Q: The target is the PqqA binding protein from Gammaproteobacteria: MSELLQTSGMDRTQVPRIEKHFRFQWEPAQDCYVLLYPEGMIKMNGSAGEILAVCDGERSIDDIIDLLQTKFPDAGDLADDILEFLTVAHEKRWIAVN

The starting antibody Fv, with heavy (HC) and light (LC) chains each numbered sequentially, is: VH: EVQLVQSGAEVKKPGESLKISCKGSGYPFTDVYIGWVRQMPGKGLEWMGLISPSSSKPEYSPSFQGQVTISADKSITTAYLQWSSLKASDTAMYYCARNTLFTRRILRSWGQGTLVTVSS VL: DIVMTQTPLSSPVTLGQPASISCRSSQSLDGDVGFRSVSWLQQRPGQPPRLLIYEAFFLKSGVPDRFSGSGAGTDFTLKISRVEAEDVGVYYCMQDRQIPLTFGGGTKVEIK

Co-folded model of the target and the binder:
Amino acid sequence: MSELLQTSGMDRTQVPRIEKHFRFQWEPAQDCYVLLYPEGMIKMNGSAGEILAVCDGERSIDDIIDLLQTKFPDAGDLADDILEFLTVAHEKRWIAVN
Amino acid sequence: EVQLVQSGAEVKKPGESLKISCKGSGYPFTDVYIGWVRQMPGKGLEWMGLISPSSSKPEYSPSFQGQVTISADKSITTAYLQWSSLKASDTAMYYCARNTLFTRRILRSWGQGTLVTVSS
Amino acid sequence: DIVMTQTPLSSPVTLGQPASISCRSSQSLDGDVGFRSVSWLQQRPGQPPRLLIYEAFFLKSGVPDRFSGSGAGTDFTLKISRVEAEDVGVYYCMQDRQIPLTFGGGTKVEIK
Repeated sequence: MSELLQTSGMDRTQVPRIEKHFRFQWEPAQDCYVLLYPEGMIKMNGSAGEILAVCDGERSIDDIIDLLQTKFPDAGDLADDILEFLTVAHEKRWIAVN
Repeated sequence: EVQLVQSGAEVKKPGESLKISCKGSGYPFTDVYIGWVRQMPGKGLEWMGLISPSSSKPEYSPSFQGQVTISADKSITTAYLQWSSLKASDTAMYYCARNTLFTRRILRSWGQGTLVTVSS
Repeated sequence: DIVMTQTPLSSPVTLGQPASISCRSSQSLDGDVGFRSVSWLQQRPGQPPRLLIYEAFFLKSGVPDRFSGSGAGTDFTLKISRVEAEDVGVYYCMQDRQIPLTFGGGTKVEIK
């Protein structure tokens, strides 16, 4: 169990969604995306926010990668960056899968 | 993968100015932070500071505050490290590095380095 | 500043045998939302550093699974289960809990 958590990222067929106790939104006062929860907020950089904005419980990780590579055509291969972010977000329980 | 391409090696004399560059590609430059790391000959790594190209606001390690200037030009996706008056003790390899999409502090991708030699 | 103390300074290892590198911080590296604010870098001879492990135990994509990370609080470990010739180099821990970012002093892994 712990070996799986340490040696691999997420399965690209999984379908992420933001955990229910968070509210995801743009926060004008902070000039960033945020995850709001009862006791505070988590500030996101723009790229992390773009990934979370498409974690809707309907798109697979493959679909998310394709969508974001289309949206940012000059960004190059985003797959590893997206997988790294989603792996950490899942560990932090910002998102759930399937 | 994001690539960071640094300007070439420099040989300078004490008192001269120098500005070295780090050009990012393959990633939205305004969505990352670029950090600078010094490695003196035969020594370990020292974090110098970072910059957000979108805000052009640098943050410095206290050890380097006032010693160097970190800047960026987002129109050409380039970050800079600059000295107004070089010292022999500035002889080192200088790396730029970018954060992950996740946080501004993890040094995920590294430039190839710029060797700066300052000697009389 | 958070001081990162890395041991050993040098780790000569027989090819195929394990290596273990420790890093101790002067303050907890556990963040508010469960972050483990430590990374491990590898610098092969003549090359720039490269990221191996982030958030204490996540492998960067493309890093072989013979590398693993563990730890919490102030004590962190990098392990190489079977050292290969390409693993020769200097390994650094780094904290990103607070500015300034700080590095351990490095551990040289070499084949004996």

A: All structures and binding outcomes here are computed, not measured.

Q: What does HC R108V + LC S61F do?

A: It ranks far worse than the start. The edits remove HC Arg108's salt bridges to target Asp81 and Glu84, and replace LC Ser61, which hydrogen-bonds to target Asp80. No reliable pose emerges, but hydrophobic replacements probably suit this acidic patch poorly.

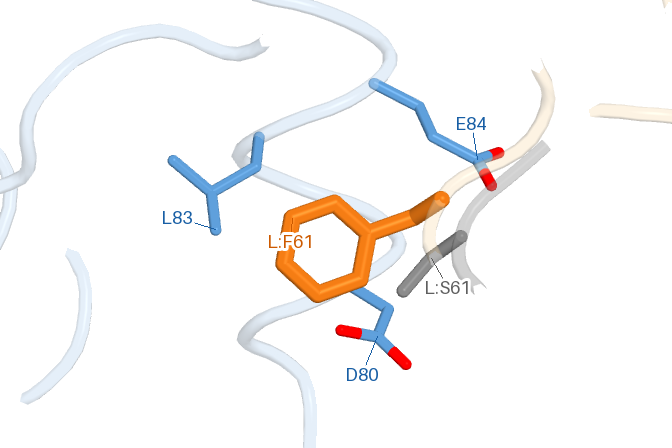
LC S61F, old side chain gray and new orange, with target Asp80, Leu83 and Glu84 in blue. Each close-up shows one of several predicted models, with close polar atoms joined by dashes; some don't hold up in repeat predictions, and the text doesn't count them.

Q: And HC R104E + LC V33N?

A: This mutant ranks better and becomes the current lead. LC Asn33 lies against target Ile42 as valine did, and neither residue at HC 104 steadily touches the target. Elsewhere, HC Leu101 gains target Ile82, and LC Ser61's hydrogen bond moves from target Asp80 to Glu84. The edited residues' own contacts don't explain the gain.

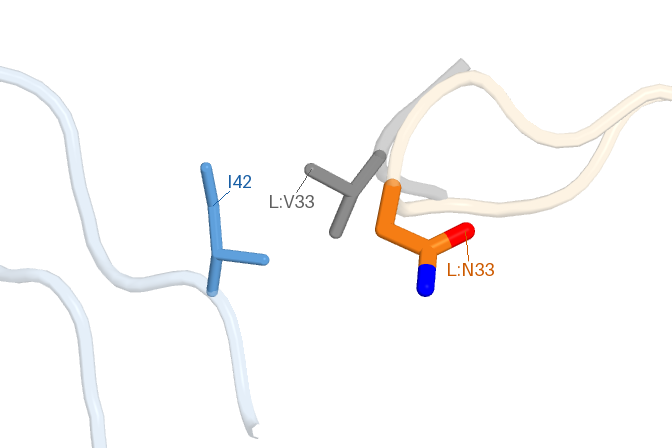
LC V33N by target Ile42, the old binder overlaid on the new pose.

Q: How about HC F29S + HC L101I + LC F58L?

A: The modelled interface deteriorates sharply. HC Phe29 nestles among target residues including Ile51, Leu68, Phe72 and Leu78, whereas serine makes no lasting contact. HC Ile101 trades target Ile82 for Ile51, and LC Leu58 loses target Glu91. Vacating the hydrophobic patch may be the main cost.

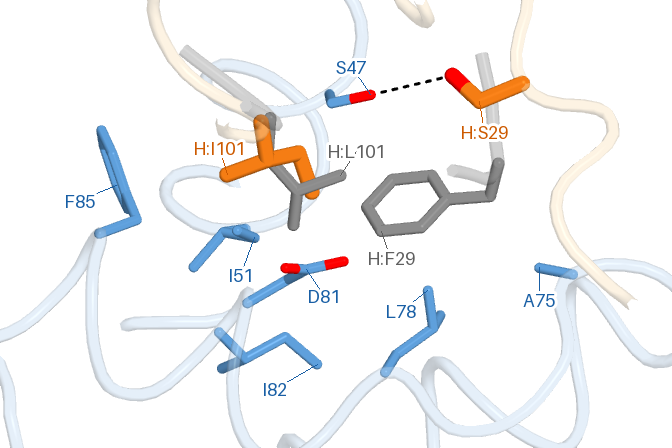
HC L101I + HC F29S with target Ser47, Ile51, Leu78 and Ile82.

Q: What about HC L101N + HC F102N + LC F58N?

A: The calculation strongly disfavors it and finds no convincing placement. In the current lead, HC Leu101 covers target Ile82, HC Phe102 covers target Phe85 and Val88, and LC Phe58 also meets Val88. Polar asparagines probably match this greasy helix face badly.

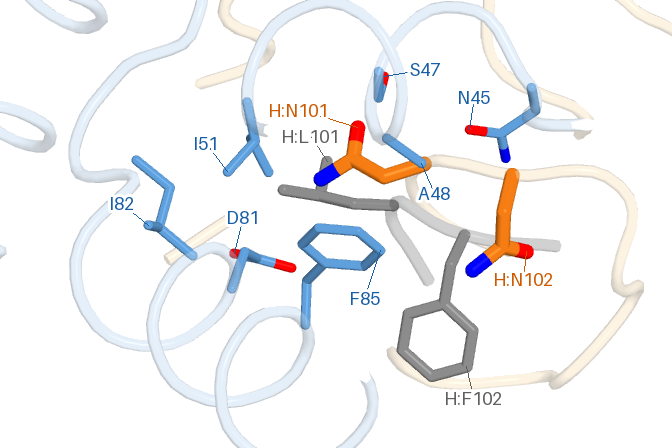
HC L101N + HC F102N, overlaid on the earlier pose, near target Asn45, Ile82 and Phe85.

Q: And HC Y27L + HC L101N?

A: By the model, it is far less likely to bind, and its pose is uncertain. HC Tyr27 only grazes target Asp74 and Ala75, so suspicion falls on losing HC Leu101's packing against target Ser47, Asp81 and Ile82.

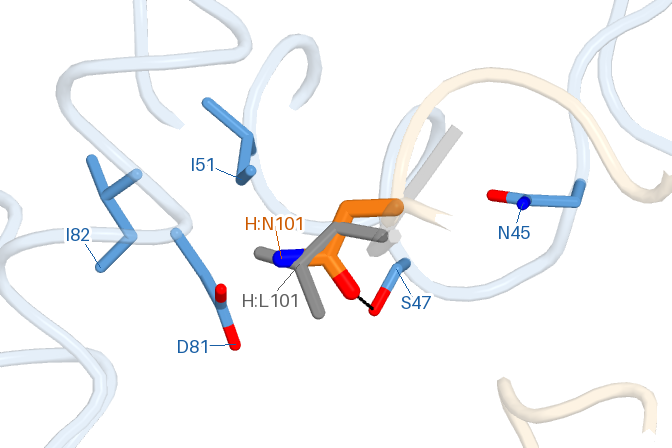
HC L101N with target Ser47, Asp81 and Ile82.

Q: How does HC Y27L + HC D31I + HC R98L fare?

A: It ranks far worse, without a dependable pose. HC Asp31 hydrogen-bonds to the target backbone at Gly46 and Ser47, and HC Arg98 pairs with target Asp81. Aliphatic side chains can do neither, which may explain the drop.

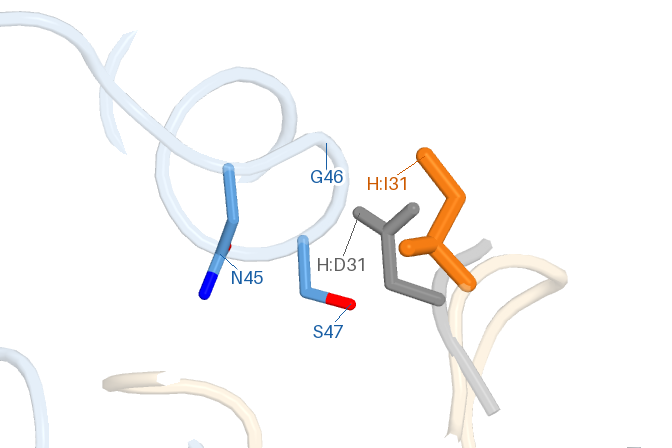
HC D31I beside target Asn45, Gly46 and Ser47.

Q: What comes of LC Y54R + LC S61A?

A: It is predicted to diminish binding greatly. LC Tyr54 rests on target Glu84 and Val88; arginine keeps Val88 and forms a salt bridge with target Glu91. However, LC Ala61 loses serine's hydrogen bonds to target Glu84, and LC Phe58 leaves target Thr87 and Val88. The new charge pair apparently cannot compensate.

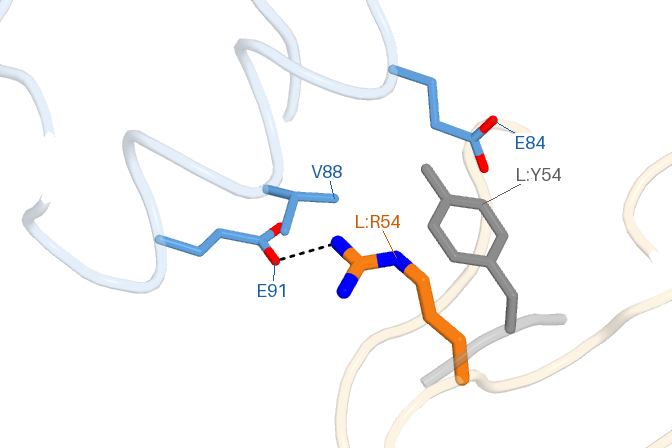
LC Y54R with target Glu84, Val88 and Glu91.

Q: And HC T30Q + HC R98Y?

A: This mutant is heavily disfavored by the calculation, which cannot place it confidently. HC Thr30 hydrogen-bonds to target Ser47, where glutamine may be too long, and tyrosine lacks the charge HC Arg98 offers target Asp81.

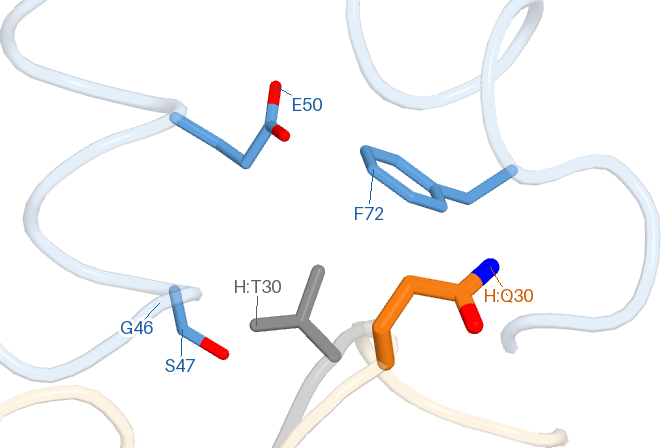
HC T30Q near target Gly46, Ser47, Glu50 and Phe72.

Q: What about HC G26L + LC Y54F + LC F58Y?

A: It ranks about level, so the current lead stays. LC Phe54 retains target Glu84 and Val88, suggesting the hydroxyl is dispensable. LC Tyr58 keeps target Val88 and Glu91 but loses Thr87, while HC 26 goes from marginal contact to nothing steady.

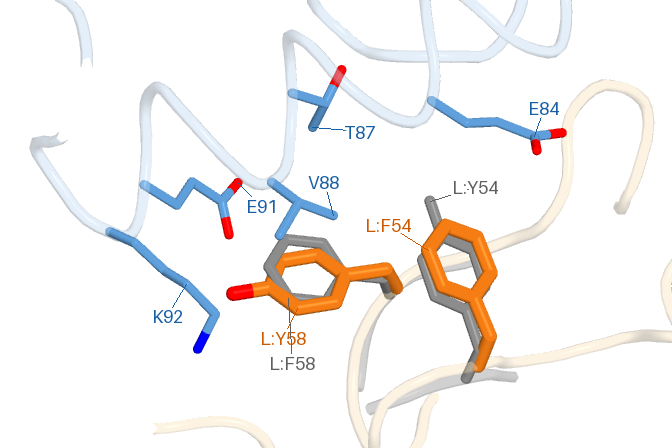
LC F58Y + LC Y54F with target Glu84, Thr87, Val88 and Glu91.

Q: How does HC F102S + LC K60Q + LC S61D do?

A: Predicted binding falls steeply, and no pose is trustworthy. Serine probably cannot cover target Phe85 and Val88 as HC Phe102 does, and LC Asp61 could repel target Asp80 and Glu84. LC Lys60 only brushes Glu84 beforehand.

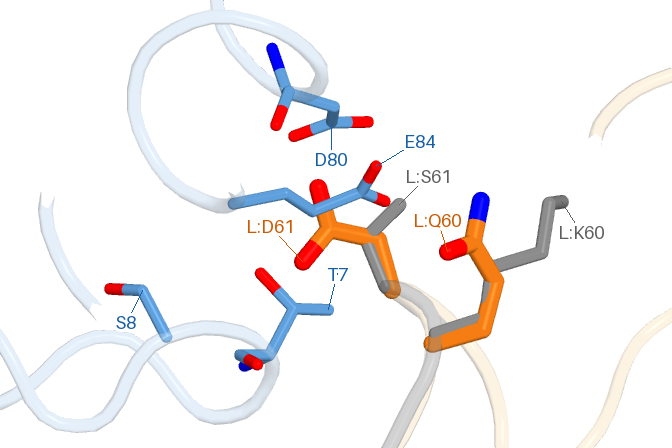
LC S61D + LC K60Q, overlaid on the earlier pose, near target Asp80 and Glu84.

Q: And HC D31E + HC R108V?

A: It ranks far worse, with its placement unresolved. Valine again removes HC Arg108's salt bridges to target Asp81 and Glu84, a plausible cause, though lengthening HC Asp31 could also upset its hydrogen bonds to the target backbone.

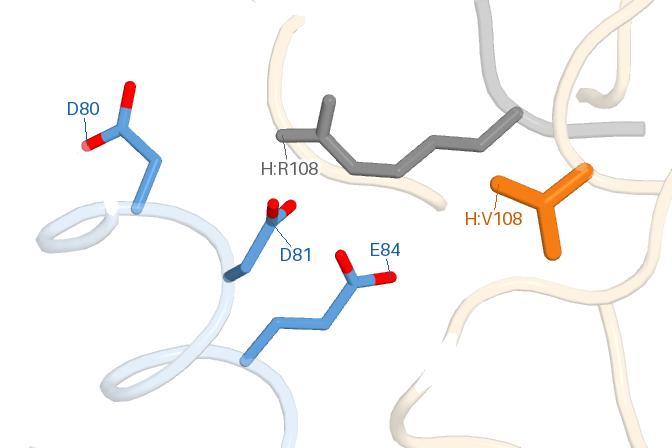
HC R108V with target Asp80, Asp81 and Glu84.

Q: What does HC D31N + HC F102T + LC F58L do?

A: The modelled interface deteriorates, and the pose shifts. HC Asn31 lets go of target Gly46 and Ser47, HC Thr102 keeps target Phe85 but exchanges Val88 for Trp94, and LC Leu58 hardly reaches the target. The smaller side chains may cover the helix less well.

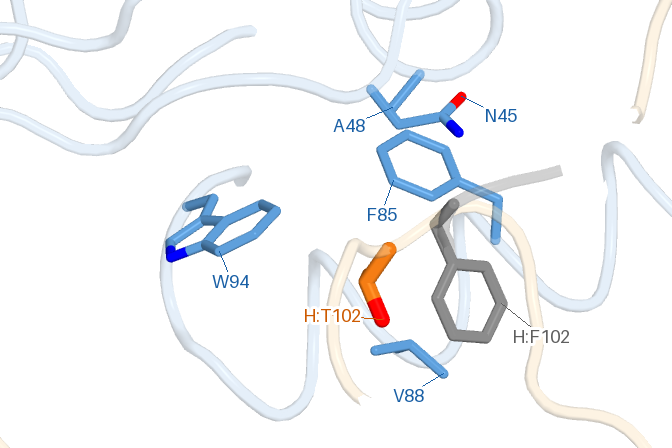
HC F102T with target Phe85, Val88 and Trp94.

Q: How about HC F29S + LC F58L + LC K60Y?

A: It ranks worse. LC Tyr60 settles against target Glu84, which lysine only skims, but LC Leu58 loses target Glu91 and HC Ser29 merely grazes target Ser47. Losing HC Phe29's hydrophobic contacts probably outweighs the gain.

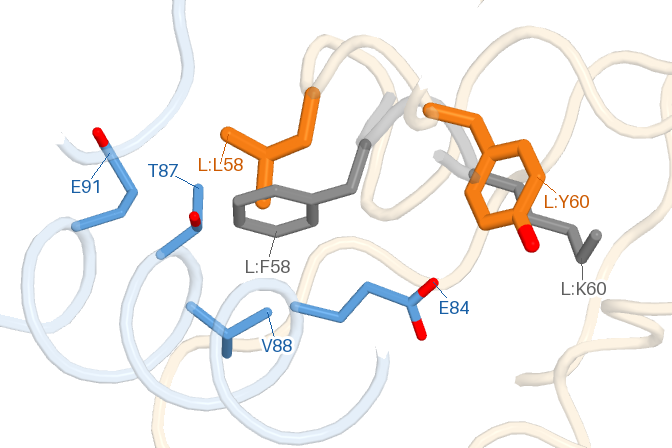
LC F58L + LC K60Y with target Glu84, Thr87, Val88 and Glu91.

Q: And HC F29R + HC F102T + LC F58T?

A: The model finds it less likely to bind. In a shifted pose, HC Arg29 has no stable partner, HC Thr102 and LC Thr58 both lose target Val88, and HC Arg108's salt bridge to target Asp81 breaks. Reduced hydrophobic coverage is again a plausible reason.

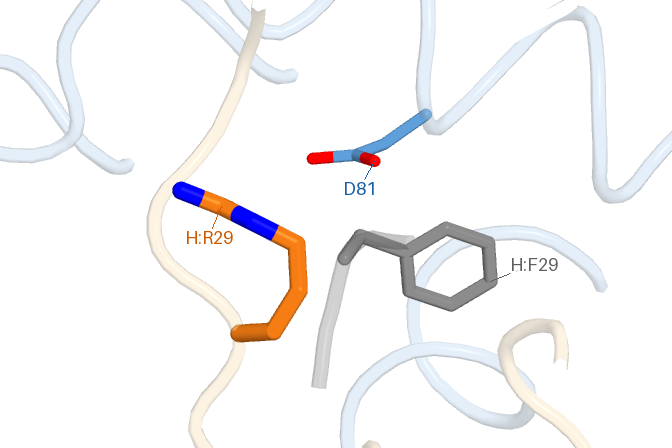
HC F29R with target Asp81, the old binder overlaid on the new pose.

Q: What about HC D31K + HC F102W + LC F58L?

A: It ranks far better and becomes the current lead. HC Trp102 keeps target Asn45, Phe85 and Val88 and extends to Glu84. HC Lys31 rests on target Phe72, replacing aspartate's hydrogen bonds, and LC Leu58 holds target Val88 and Glu91. The pose shifts, bringing HC Pro28 onto target Ala75 and taking HC Phe29 off target Ser47, Ile51 and Phe72. The larger indole may cover the helix better, but no mutant isolates it.

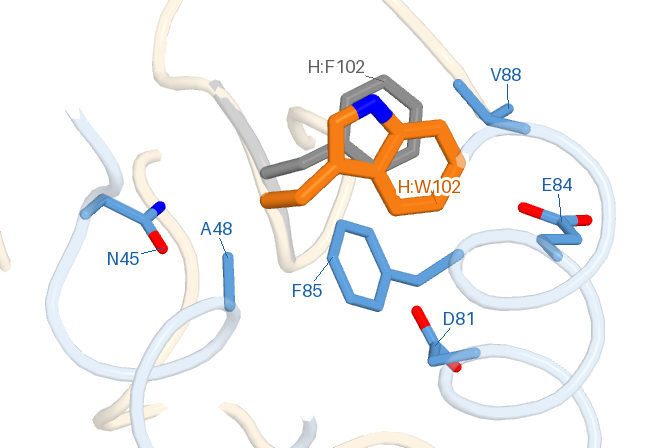
HC F102W with target Asn45, Glu84, Phe85 and Val88.

Q: How does HC P28T + LC F35Y fare?

A: The calculation strongly disfavors it. HC Pro28 sits against target Ala75, Leu78 and Asp81, whereas threonine makes only glancing contacts in an altered pose. LC Tyr35 keeps target Lys92 but loses Trp94. Added polarity may disturb the packing at either site.

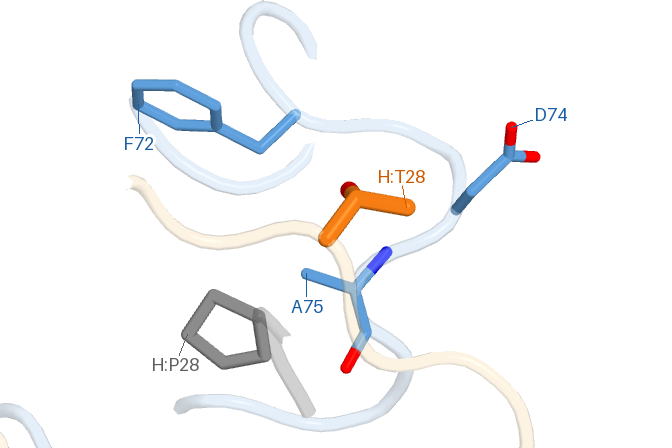
HC P28T near target Phe72, Asp74 and Ala75, the old binder overlaid on the new pose.

Q: And HC K31D + HC L101I + LC L59R?

A: It is predicted to diminish binding. HC Asp31 loses lysine's contact with target Phe72, HC Ile101 adds target Ile51, and LC Arg59 swaps packing against target Gln6 for a backbone hydrogen bond to Ser8. The pose moves, restoring HC Phe29's contacts but pulling HC Pro28 off target Ala75 and Leu78. This hints that HC Lys31 supports the current lead's arrangement.

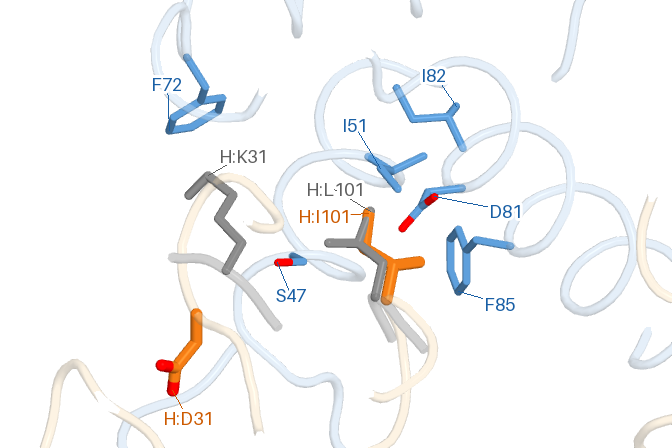
HC L101I + HC K31D with target Ser47, Ile51, Phe72 and Asp81.

Q: What comes of HC P28E + LC R36Y + LC Y54L?

A: The modelled interface deteriorates greatly, and the pose changes. HC Glu28 lacks proline's packing, perhaps because its charge suits target Leu78 and Asp81 poorly. LC Leu54 scarcely reaches target Val88, which tyrosine covers. Neither residue at LC 36 makes steady contact.

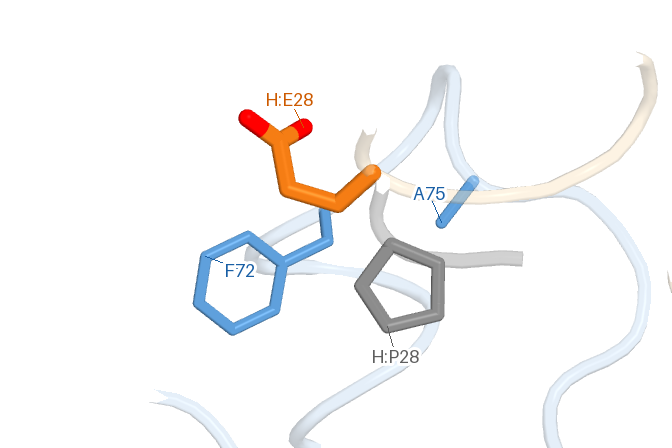
HC P28E near target Phe72 and Ala75, the old binder overlaid on the new pose.

Q: Which design ranks best overall?

A: The one carrying HC D31K + HC F102W + HC R104E + LC V33N + LC F58L, which ranks far above the start and has a confidently predicted interface: VH: EVQLVQSGAEVKKPGESLKISCKGSGYPFTKVYIGWVRQMPGKGLEWMGLISPSSSKPEYSPSFQGQVTISADKSITTAYLQWSSLKASDTAMYYCARNTLWTERILRSWGQGTLVTVSS VL: DIVMTQTPLSSPVTLGQPASISCRSSQSLDGDNGFRSVSWLQQRPGQPPRLLIYEAFLLKSGVPDRFSGSGAGTDFTLKISRVEAEDVGVYYCMQDRQIPLTFGGGTKVEIK

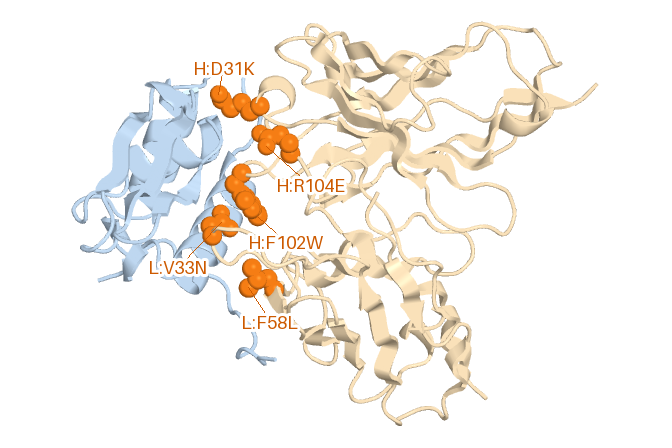
The final complex, target pale blue and binder pale orange, with side chains differing from the start as orange spheres.

Q: What does this target want from a binder?

A: The predictions favor hydrophobic coverage of its helices, bordered by complementary charges. HC Leu101 and HC Trp102 form the center, both making backbone hydrogen bonds to target Asn45, with the large aromatic over target Phe85 and Val88. An aromatic at LC 54 and LC Leu58 also cover Val88. Further out, LC Phe35 meets target Trp94, HC Pro28 meets target Leu78, and HC Lys31 meets target Phe72.

For charge, HC Arg98 and HC Arg108 pair with target Asp81 and Glu84, and LC Glu55 with target Lys92. HC Glu104 adds a hydrogen bond to target Asn45.

The predictions argue against removing those arginines, putting small polar residues at HC 29, 101 or 102, or replacing HC Pro28 or LC Ser61. Because every mutant combines edits, these preferences for individual positions remain inferences.